# Single swaps in a nanobody designed against an Acinetobacter Arc family DNA-binding protein

Target sequence: MSDEVQFNLRIPAELKLRIAEVAKTNSRSINAEAQLRLEQSFENTKSYSEEEFEKAVNTFLEGFFTASVQACQMSIDQLHAQHGDNLIGDQKLYLEATKLMQSQYKRYLDKLPMFKKKPT

Starting nanobody sequence: QVQLVESGGGLVQPGGSLRLSCAASGFTIGNHPMSWVRQAPGEGFEWVSSILPFGLIVDGDSAKGRFTTSRDDAKNTLYLQMSNLQPEDTGVYYCATLYVDSSGLIRVSWGQGTQVTVSS

Computed backbone of the complex, before any changes:
């Protein structure tokens, strides 16, 4: 037997409509949407200071740019392994665009942290 | 005006699957790096996965082998297919994109996030 039980509430009609609209947007039943939101209401919430938020974003961007530079290099190497140095047409355009993107991401990685911080 | 709206989160049992969507407006997603980033309760941001212009996918450590990022350029929508979900995957999942403002600084646009809860 299911561990689920029926839980009856009286709520404003407009709130039920809001839950129904969000449930439809999320492709789930009103019951599933309401249950999710009730469960979320018991989750721990932690607010970040502006400094903590900036550090978290810069950590994300550092990981992203580092991995992206590596992926670009692997793609460049693979194109050369498959075609040598004689790429033409769309393959050459892709190669040059990938090199430009990689170069730009390397510069951005060198500029981190990019949010306003005073020098130490 | 750039807008990113995540959806598809929910409550799922360990080992389950979810597909997240990020509907973008105000720009063409195929021309920008698009990222999935998550935040567990009481933790900082963790980069999950990205898709670069030209379709190159870059995964963070947590995504390798379990999560697949894709996009539908016609619908201007980014997707994250998550499989074999575990309790440590619980968190708010954000869609993010990078752009360079008129001052040459990297800016990150975020969606509002969608909750993923993995629990028995």
């Amino acid at each position: 037997m299911s561990d689920e039980v029926q839980f009856n509430l009286r709520i404003p009609a407009e709130l039920k409509l809001r839950i129904a609209e969000v449930a439809k947007t999320n492709s789930r039943s009103i019951n599933a949407e309401a249950q999710l939101r009730l469960e979320q209401s018991f989750e721990n919430t932690k607010s970040y200071s502006e400094e903590e938020f900036e550090k978290a974003v810069n950590t994300f961007l550092e990981g992203f740019f580092t991995a992206s530079v590596q992926a670009c290099q692997m793609s460049i190497d693979q194109l050369h392994a498959q075609h040598g140095d004689n790429l033409i047409g769309d393959q050459k355009l892709y190669l040059e665009a990938t090199k430009l993107m990689q170069s730009q991401y390397k510069r951005y990685l060198d500029k981190l942290p990019m949010f306003k911080k005073k020098p130490t | 005006q750039v807008q990113l709206v995540e959806s598809g989160g929910g409550l799922v049992q360990p080992g389950g699957s979810l597909r997240l969507s990020c509907a973008a407006s105000g720009f063409t997603i195929g021309n920008h790096p698009m990222s999935w980033v998550r935040q567990a309760p009481g933790e900082g941001f963790e980069w999950v996965s990205s898709i670069l212009p030209f379709g190159l996918i870059v995964d963070g450590d947590s995504a390798k082998g379990r999560f697949t990022t894709s996009r539908d350029d016609a619908k201007n929508t980014l997707y994250l297919q998550m499989s074999n979900l575990q309790p440590e995957d619980t968190g708010v999942y954000y869609c993010a994109t990078l752009y360079v403002d008129s001052s040459g600084l990297i800016r990150v646009s975020w969606g509002q996030g969608t909750q993923v809860t993995v629990s028995s």

The site on the Arc family protein was largely helical and hydrophobic. The starting nanobody covered target Phe60 and Phe64 with framework and CDR residues, while CDR2 extended toward target Met101 and CDR3 toward target Tyr108. Residues were numbered sequentially along each chain, not by an antibody scheme.

All structures and outcomes described here were computed, not measured. Each round made one swap in the reference, the best design up to that point, and compared the two.

## Round 1: P53V

Pro53, in the binder's CDR2, rested against target Met101. Replacing it with valine lowered the ranking. Valine only grazed Met101 and binder Phe54 lost target Tyr94, although new contacts formed elsewhere. The proline ring may have held the loop in a shape suited to this patch.

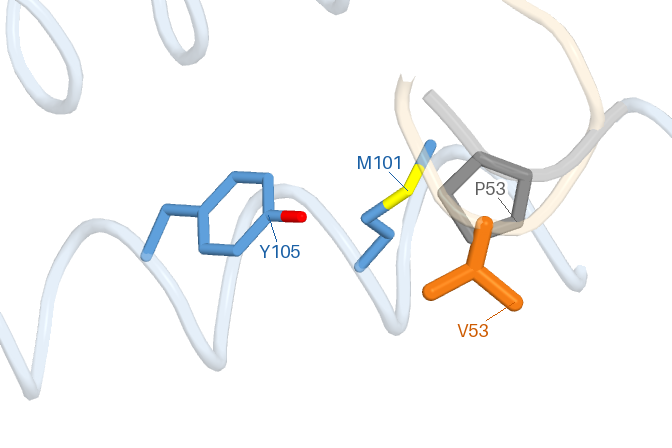
P53V beside target Met101 and Tyr105, with the old side chain in gray, the new one in orange and target residues in blue. The close-ups each come from a single predicted structure, whose polar contacts are dashed; the description keeps to bonds found in a majority of the models.

## Round 2: L98I

Leu98 in CDR3 touched target Leu61, Phe64 and Phe65. The isoleucine variant ranked higher and became the reference. It kept Leu61 and Phe64 but gave up Phe65. Branching nearer the backbone may have suited this hydrophobic surface or steadied the loop, though the contacts alone did not explain the gain.

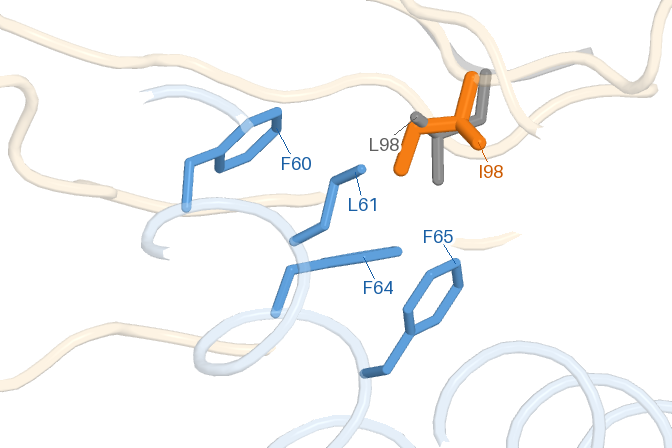
L98I with target Phe60, Leu61, Phe64 and Phe65.

## Round 3: I106L

In the new reference, CDR3 residue Ile106 touched only target Tyr108. A swap to leucine was predicted to be harmless, with no real gain, and was not kept. Leucine reached target Phe65 as well as Tyr108, suggesting that either aliphatic shape could serve here.

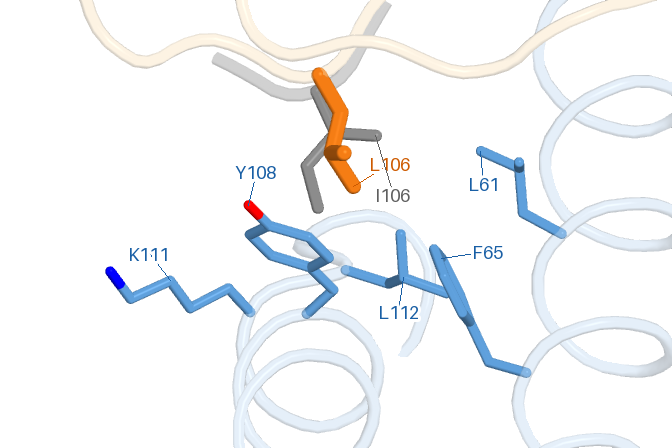
I106L with target Leu61, Phe65, Tyr108, Lys111 and Leu112.

## Round 4: S35D

Ser35 in CDR1 lay against target Phe60. With aspartate in its place, the design ranked far lower, and no binding arrangement could be predicted with confidence. A larger, charged group was probably hard to bury against an aromatic ring.

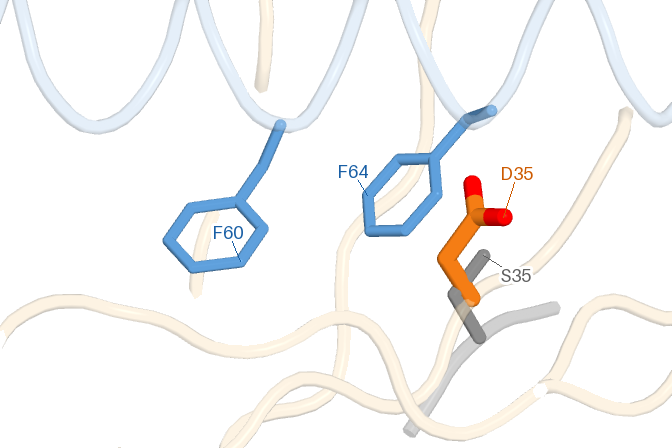
S35D near target Phe60 and Phe64.

## Round 5: V58L

Val58 in CDR2 met target Ala67, Ser68 and Ala71. Leucine there was predicted to be very harmful. The model found no reliable placement for the nanobody. Such small target side chains allow a close approach to the helix, which the longer leucine may have obstructed.

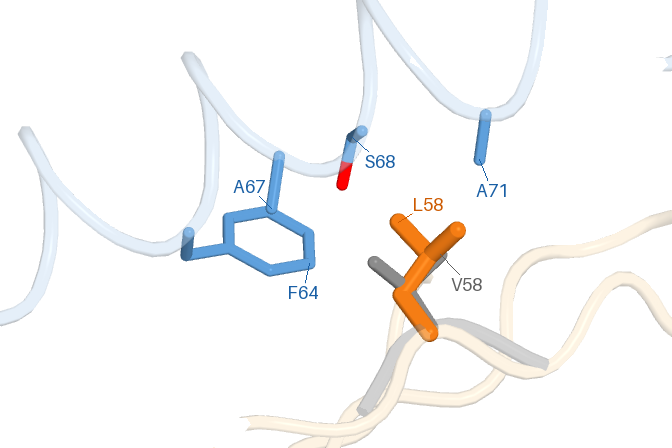
V58L laid onto the earlier design's pose, with target Phe64, Ala67, Ser68 and Ala71.

## Round 6: I106F

Binder Ile106, in contact with target Tyr108, was changed to phenylalanine. This variant ranked lower. The ring retained Tyr108 and added target Leu61, Phe65 and Met114, so wider contact did not mean a better fit. Its rigid bulk may have been awkward to accommodate.

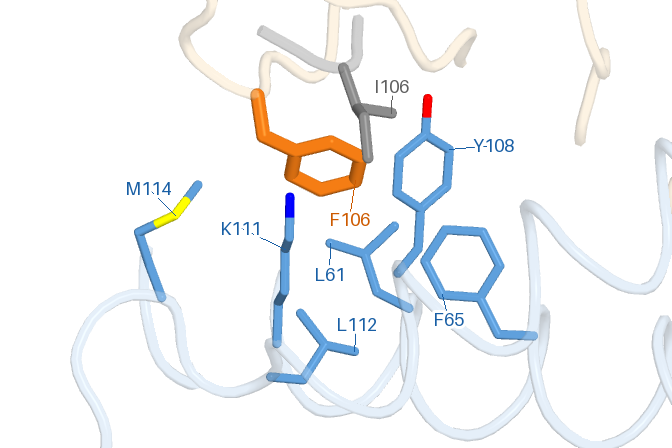
I106F among target Leu61, Phe65, Tyr108, Lys111, Leu112 and Met114.

## Round 7: V100K

Val100 in CDR3 also leaned on target Tyr108. Swapping it for lysine was predicted to be harmful. Lysine still touched the tyrosine but gained no other partner, so a flexible, charged chain probably suited the ring less well than a branched hydrophobic one.

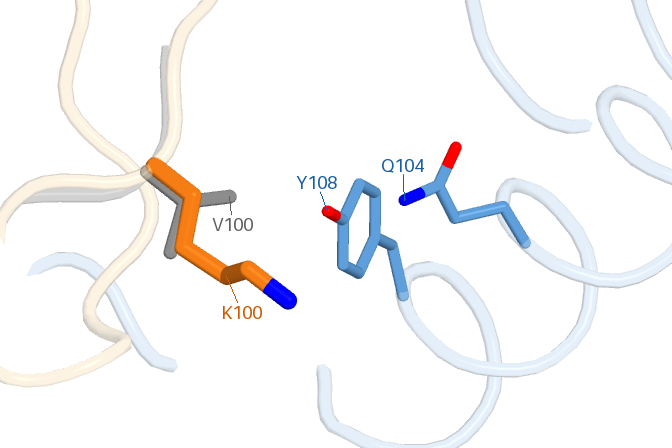
V100K with target Gln104 and Tyr108, the old binder laid onto the new pose.

## Round 8: S35F

Binder Ser35, next to target Phe60, was replaced by phenylalanine. The ranking fell sharply. The new ring touched target Phe60 and Phe64, but the nanobody shifted and its Val108 lost Phe60. Since aspartate had also fared badly, limited space seemed a likelier constraint than charge alone.

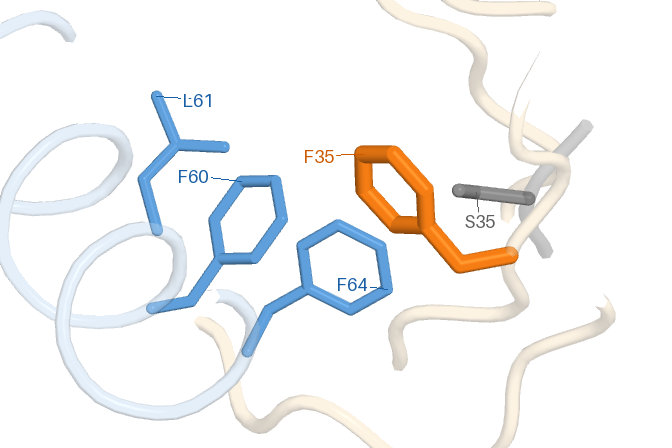
S35F with target Phe60, Leu61 and Phe64.

## Round 9: V108I

Val108 in CDR3 sat against target Phe60 and Leu61. Isoleucine at this position ranked below the reference. Its partners were unchanged and gave no clear explanation, although the extra carbon may have crowded a snug fit.

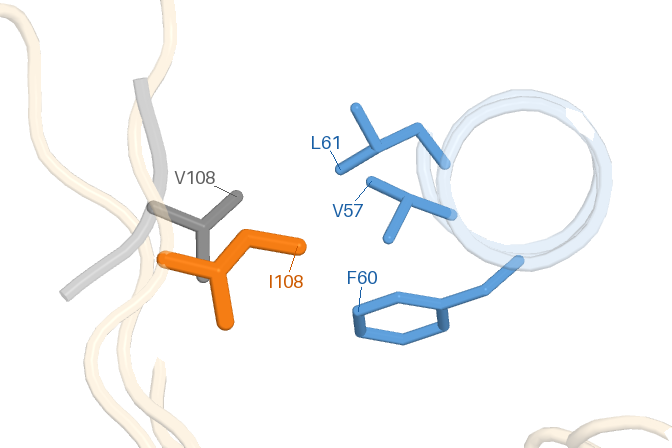
V108I with target Val57, Phe60 and Leu61.

## Round 10: L52F

Leu52 in CDR2 bridged target Phe64, Met101 and Tyr105. Exchanging it for phenylalanine was predicted to be strongly harmful and left the geometry of the complex uncertain. The space between these target side chains may have required the shape of leucine, not merely a hydrophobic group.

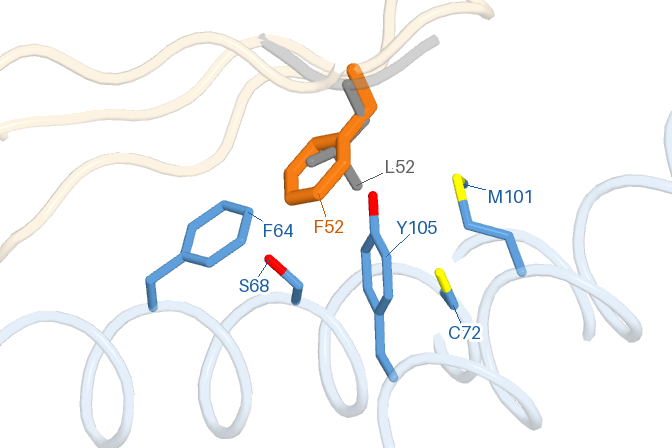
L52F laid onto the earlier design's pose, with target Phe64, Ser68, Cys72, Met101 and Tyr105.

## Round 11: F54N

Phe54 in CDR2 contacted target Tyr94, Ala97 and Met101. Asparagine was predicted to be helpful, and the reference now carried L98I+F54N. Asn54 kept Tyr94 and Met101, lost Ala97 and formed a hydrogen bond to target Thr98. Nearby, binder Leu52 gained target Ser68, and binder Leu56 gained target Ser75. The small amide probably supplied a polar partner for the threonine while letting the loop settle against the target.

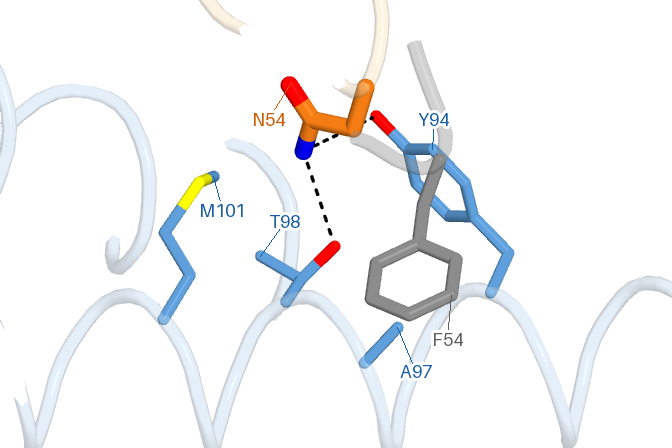
F54N with target Tyr94, Ala97, Thr98 and Met101.

## Round 12: I106K

Binder Ile106, still resting on target Tyr108, was swapped for lysine. The design ranked lower. Lysine touched target Tyr108, Met114 and Phe115, and its backbone hydrogen-bonded to that of target Lys116. The nanobody also moved: its Ile98 traded target Leu61 and Phe64 for Tyr108 and Phe115, and its Val100 lost Tyr108. New contacts near the target's C-terminus apparently did not compensate for those lost at the hydrophobic center.

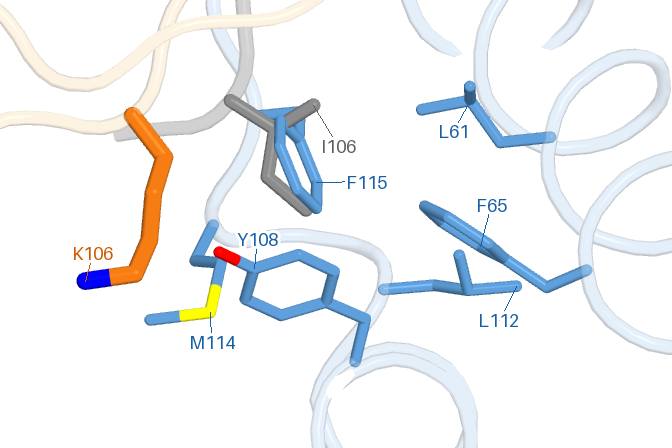
I106K with target Leu61, Phe65, Tyr108, Leu112, Met114 and Phe115.

## Round 13: S35R

Arginine was substituted for binder Ser35, the neighbor of target Phe60. The variant ranked far below the reference and yielded no trustworthy model of the complex. Acidic, aromatic and basic replacements had now all been heavily penalized, consistent with room for only a small side chain.

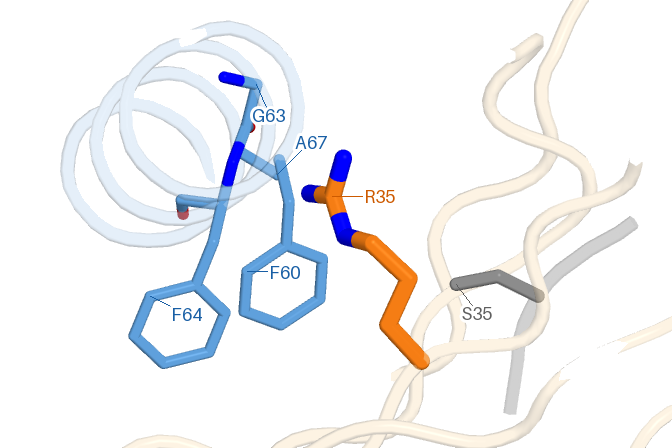
S35R near target Phe60, Gly63, Phe64 and Ala67.

## Round 14: I106F

Phenylalanine again replaced binder Ile106 beside target Tyr108, this time in the L98I+F54N reference. As before, it was predicted to be harmful. The ring met target Phe65, Tyr108, Leu112 and Met114. A penalty in both backgrounds suggested that the position favored a smaller, aliphatic group.

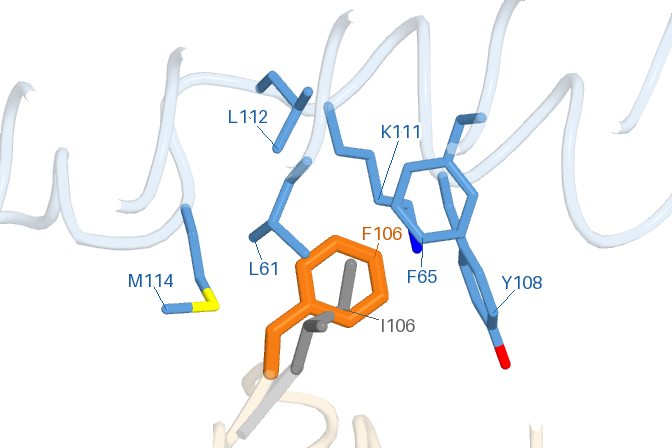
I106F with target Leu61, Phe65, Tyr108, Lys111, Leu112 and Met114.

## Round 15: L52M

Binder Leu52 now touched target Phe64, Ser68, Met101 and Tyr105. A swap to methionine ranked much lower, and the nanobody could not be positioned with confidence. Neither a flexible chain nor a ring had substituted for leucine, which pointed to a need for its branched shape.

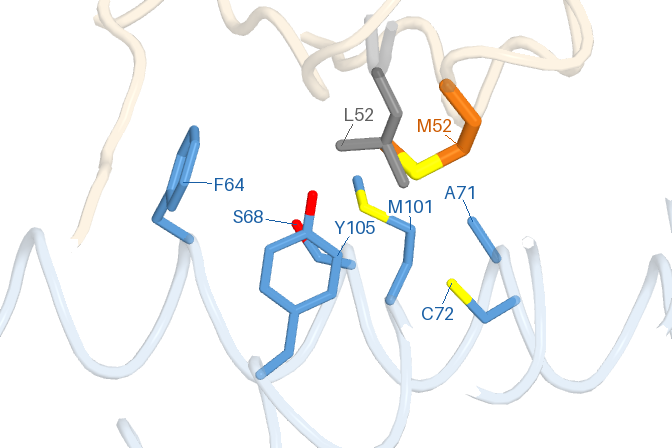
L52M with target Phe64, Ser68, Ala71, Cys72, Met101 and Tyr105.

## Round 16: L56I

Leu56 in CDR2 lay against target Cys72 and Ser75. Isoleucine left the ranking essentially unchanged, so the reference stood. It retained Cys72 but not Ser75, suggesting that the serine contact contributed little.

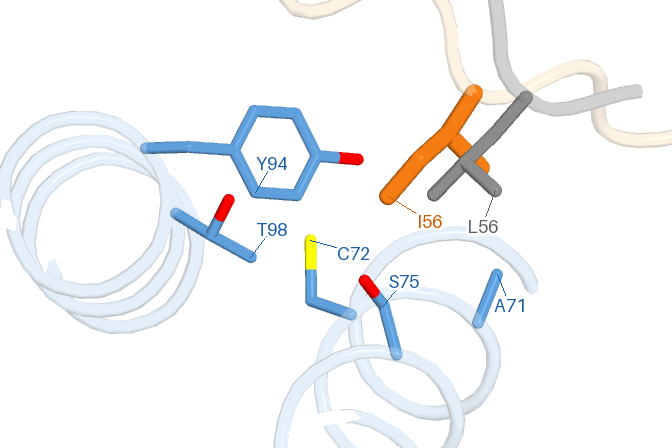
L56I with target Ala71, Cys72, Ser75, Tyr94 and Thr98.

## Round 17: V100I

Binder Val100, whose partner was target Tyr108, was lengthened to isoleucine. The swap was predicted to be harmless but brought no advantage and was not carried forward. The Tyr108 contact survived a shift in the nanobody's position. Unlike lysine, isoleucine preserved the branched hydrophobic character that this spot seemed to prefer.

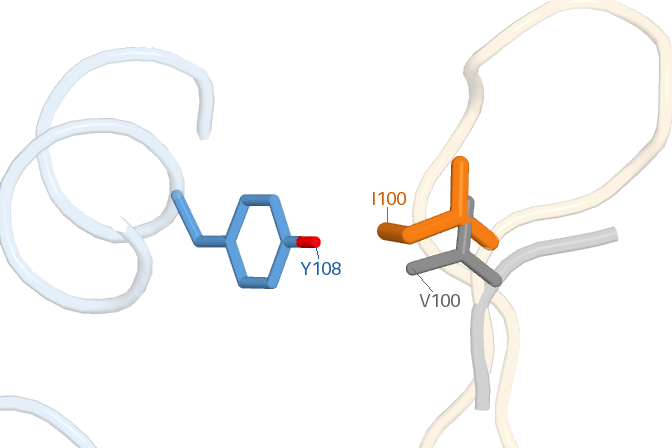
V100I beside target Tyr108.

## Round 18: V108L

Binder Val108, adjoining target Phe60 and Leu61, was changed to leucine. The result ranked lower. Leucine kept Phe60 but exchanged Leu61 for target Val57, and binder Trp110 lost its contact with Phe60. Together with the isoleucine result, this suggested that valine already filled the available space.

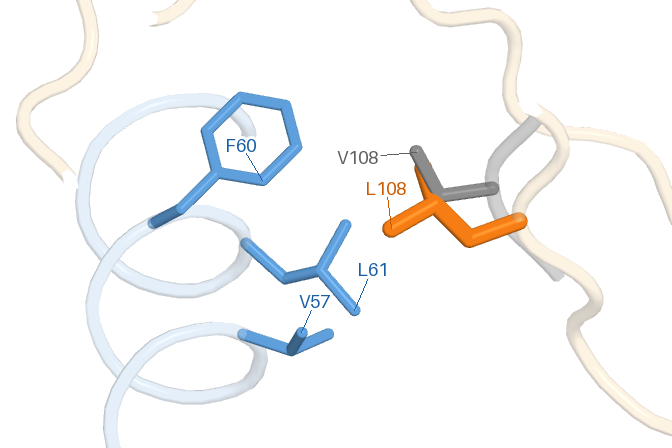
V108L with target Val57, Phe60 and Leu61.

## The final design

The best design carried L98I+F54N and ranked far higher than the starting nanobody. Its interface was predicted with moderate confidence, and whether it really binds remained unknown.

Final sequence: QVQLVESGGGLVQPGGSLRLSCAASGFTIGNHPMSWVRQAPGEGFEWVSSILPNGLIVDGDSAKGRFTTSRDDAKNTLYLQMSNLQPEDTGVYYCATIYVDSSGLIRVSWGQGTQVTVSS

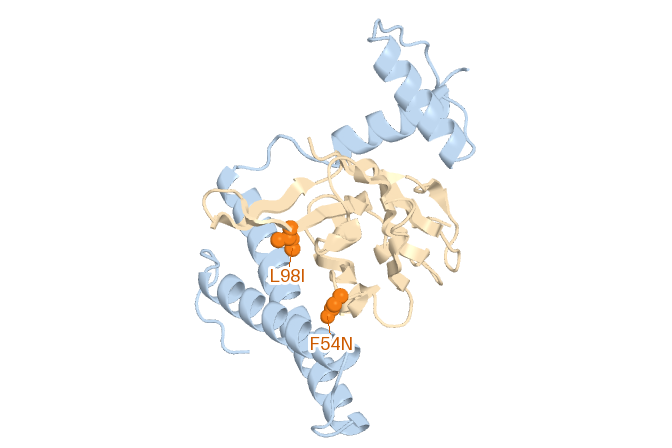
The final complex, with the target in pale blue, the binder in pale orange and the side chains that differ from the start as orange spheres.

## What the predictions favored against this target

The modelled interface centered on target Phe60, Leu61 and Phe64. The predictions favored compact binder side chains there: a small serine at 35, isoleucine over leucine at 98, and valine at 108. Framework Val37, Trp47 and Trp110 completed this hydrophobic surface, and binder Gln39 hydrogen-bonded to target Tyr48, but these positions were not varied.

In CDR2, the preferred residues were Leu52 among target Phe64, Met101 and Tyr105, Pro53 against target Met101, and a short Val58 against target Ala67 and Ser68. Binder position 54 did better with a polar asparagine, able to hydrogen-bond to target Thr98, than with an aromatic ring. There was more latitude at binder positions 56 and 106, which accepted leucine or isoleucine, and at 100, which accepted valine or isoleucine.

The predictions argued most strongly against enlarging binder positions 35 and 58 or reshaping 52. They also disfavored longer chains at 108, lysine at 100 or 106, and phenylalanine at 106, even when the swap reached more of the target.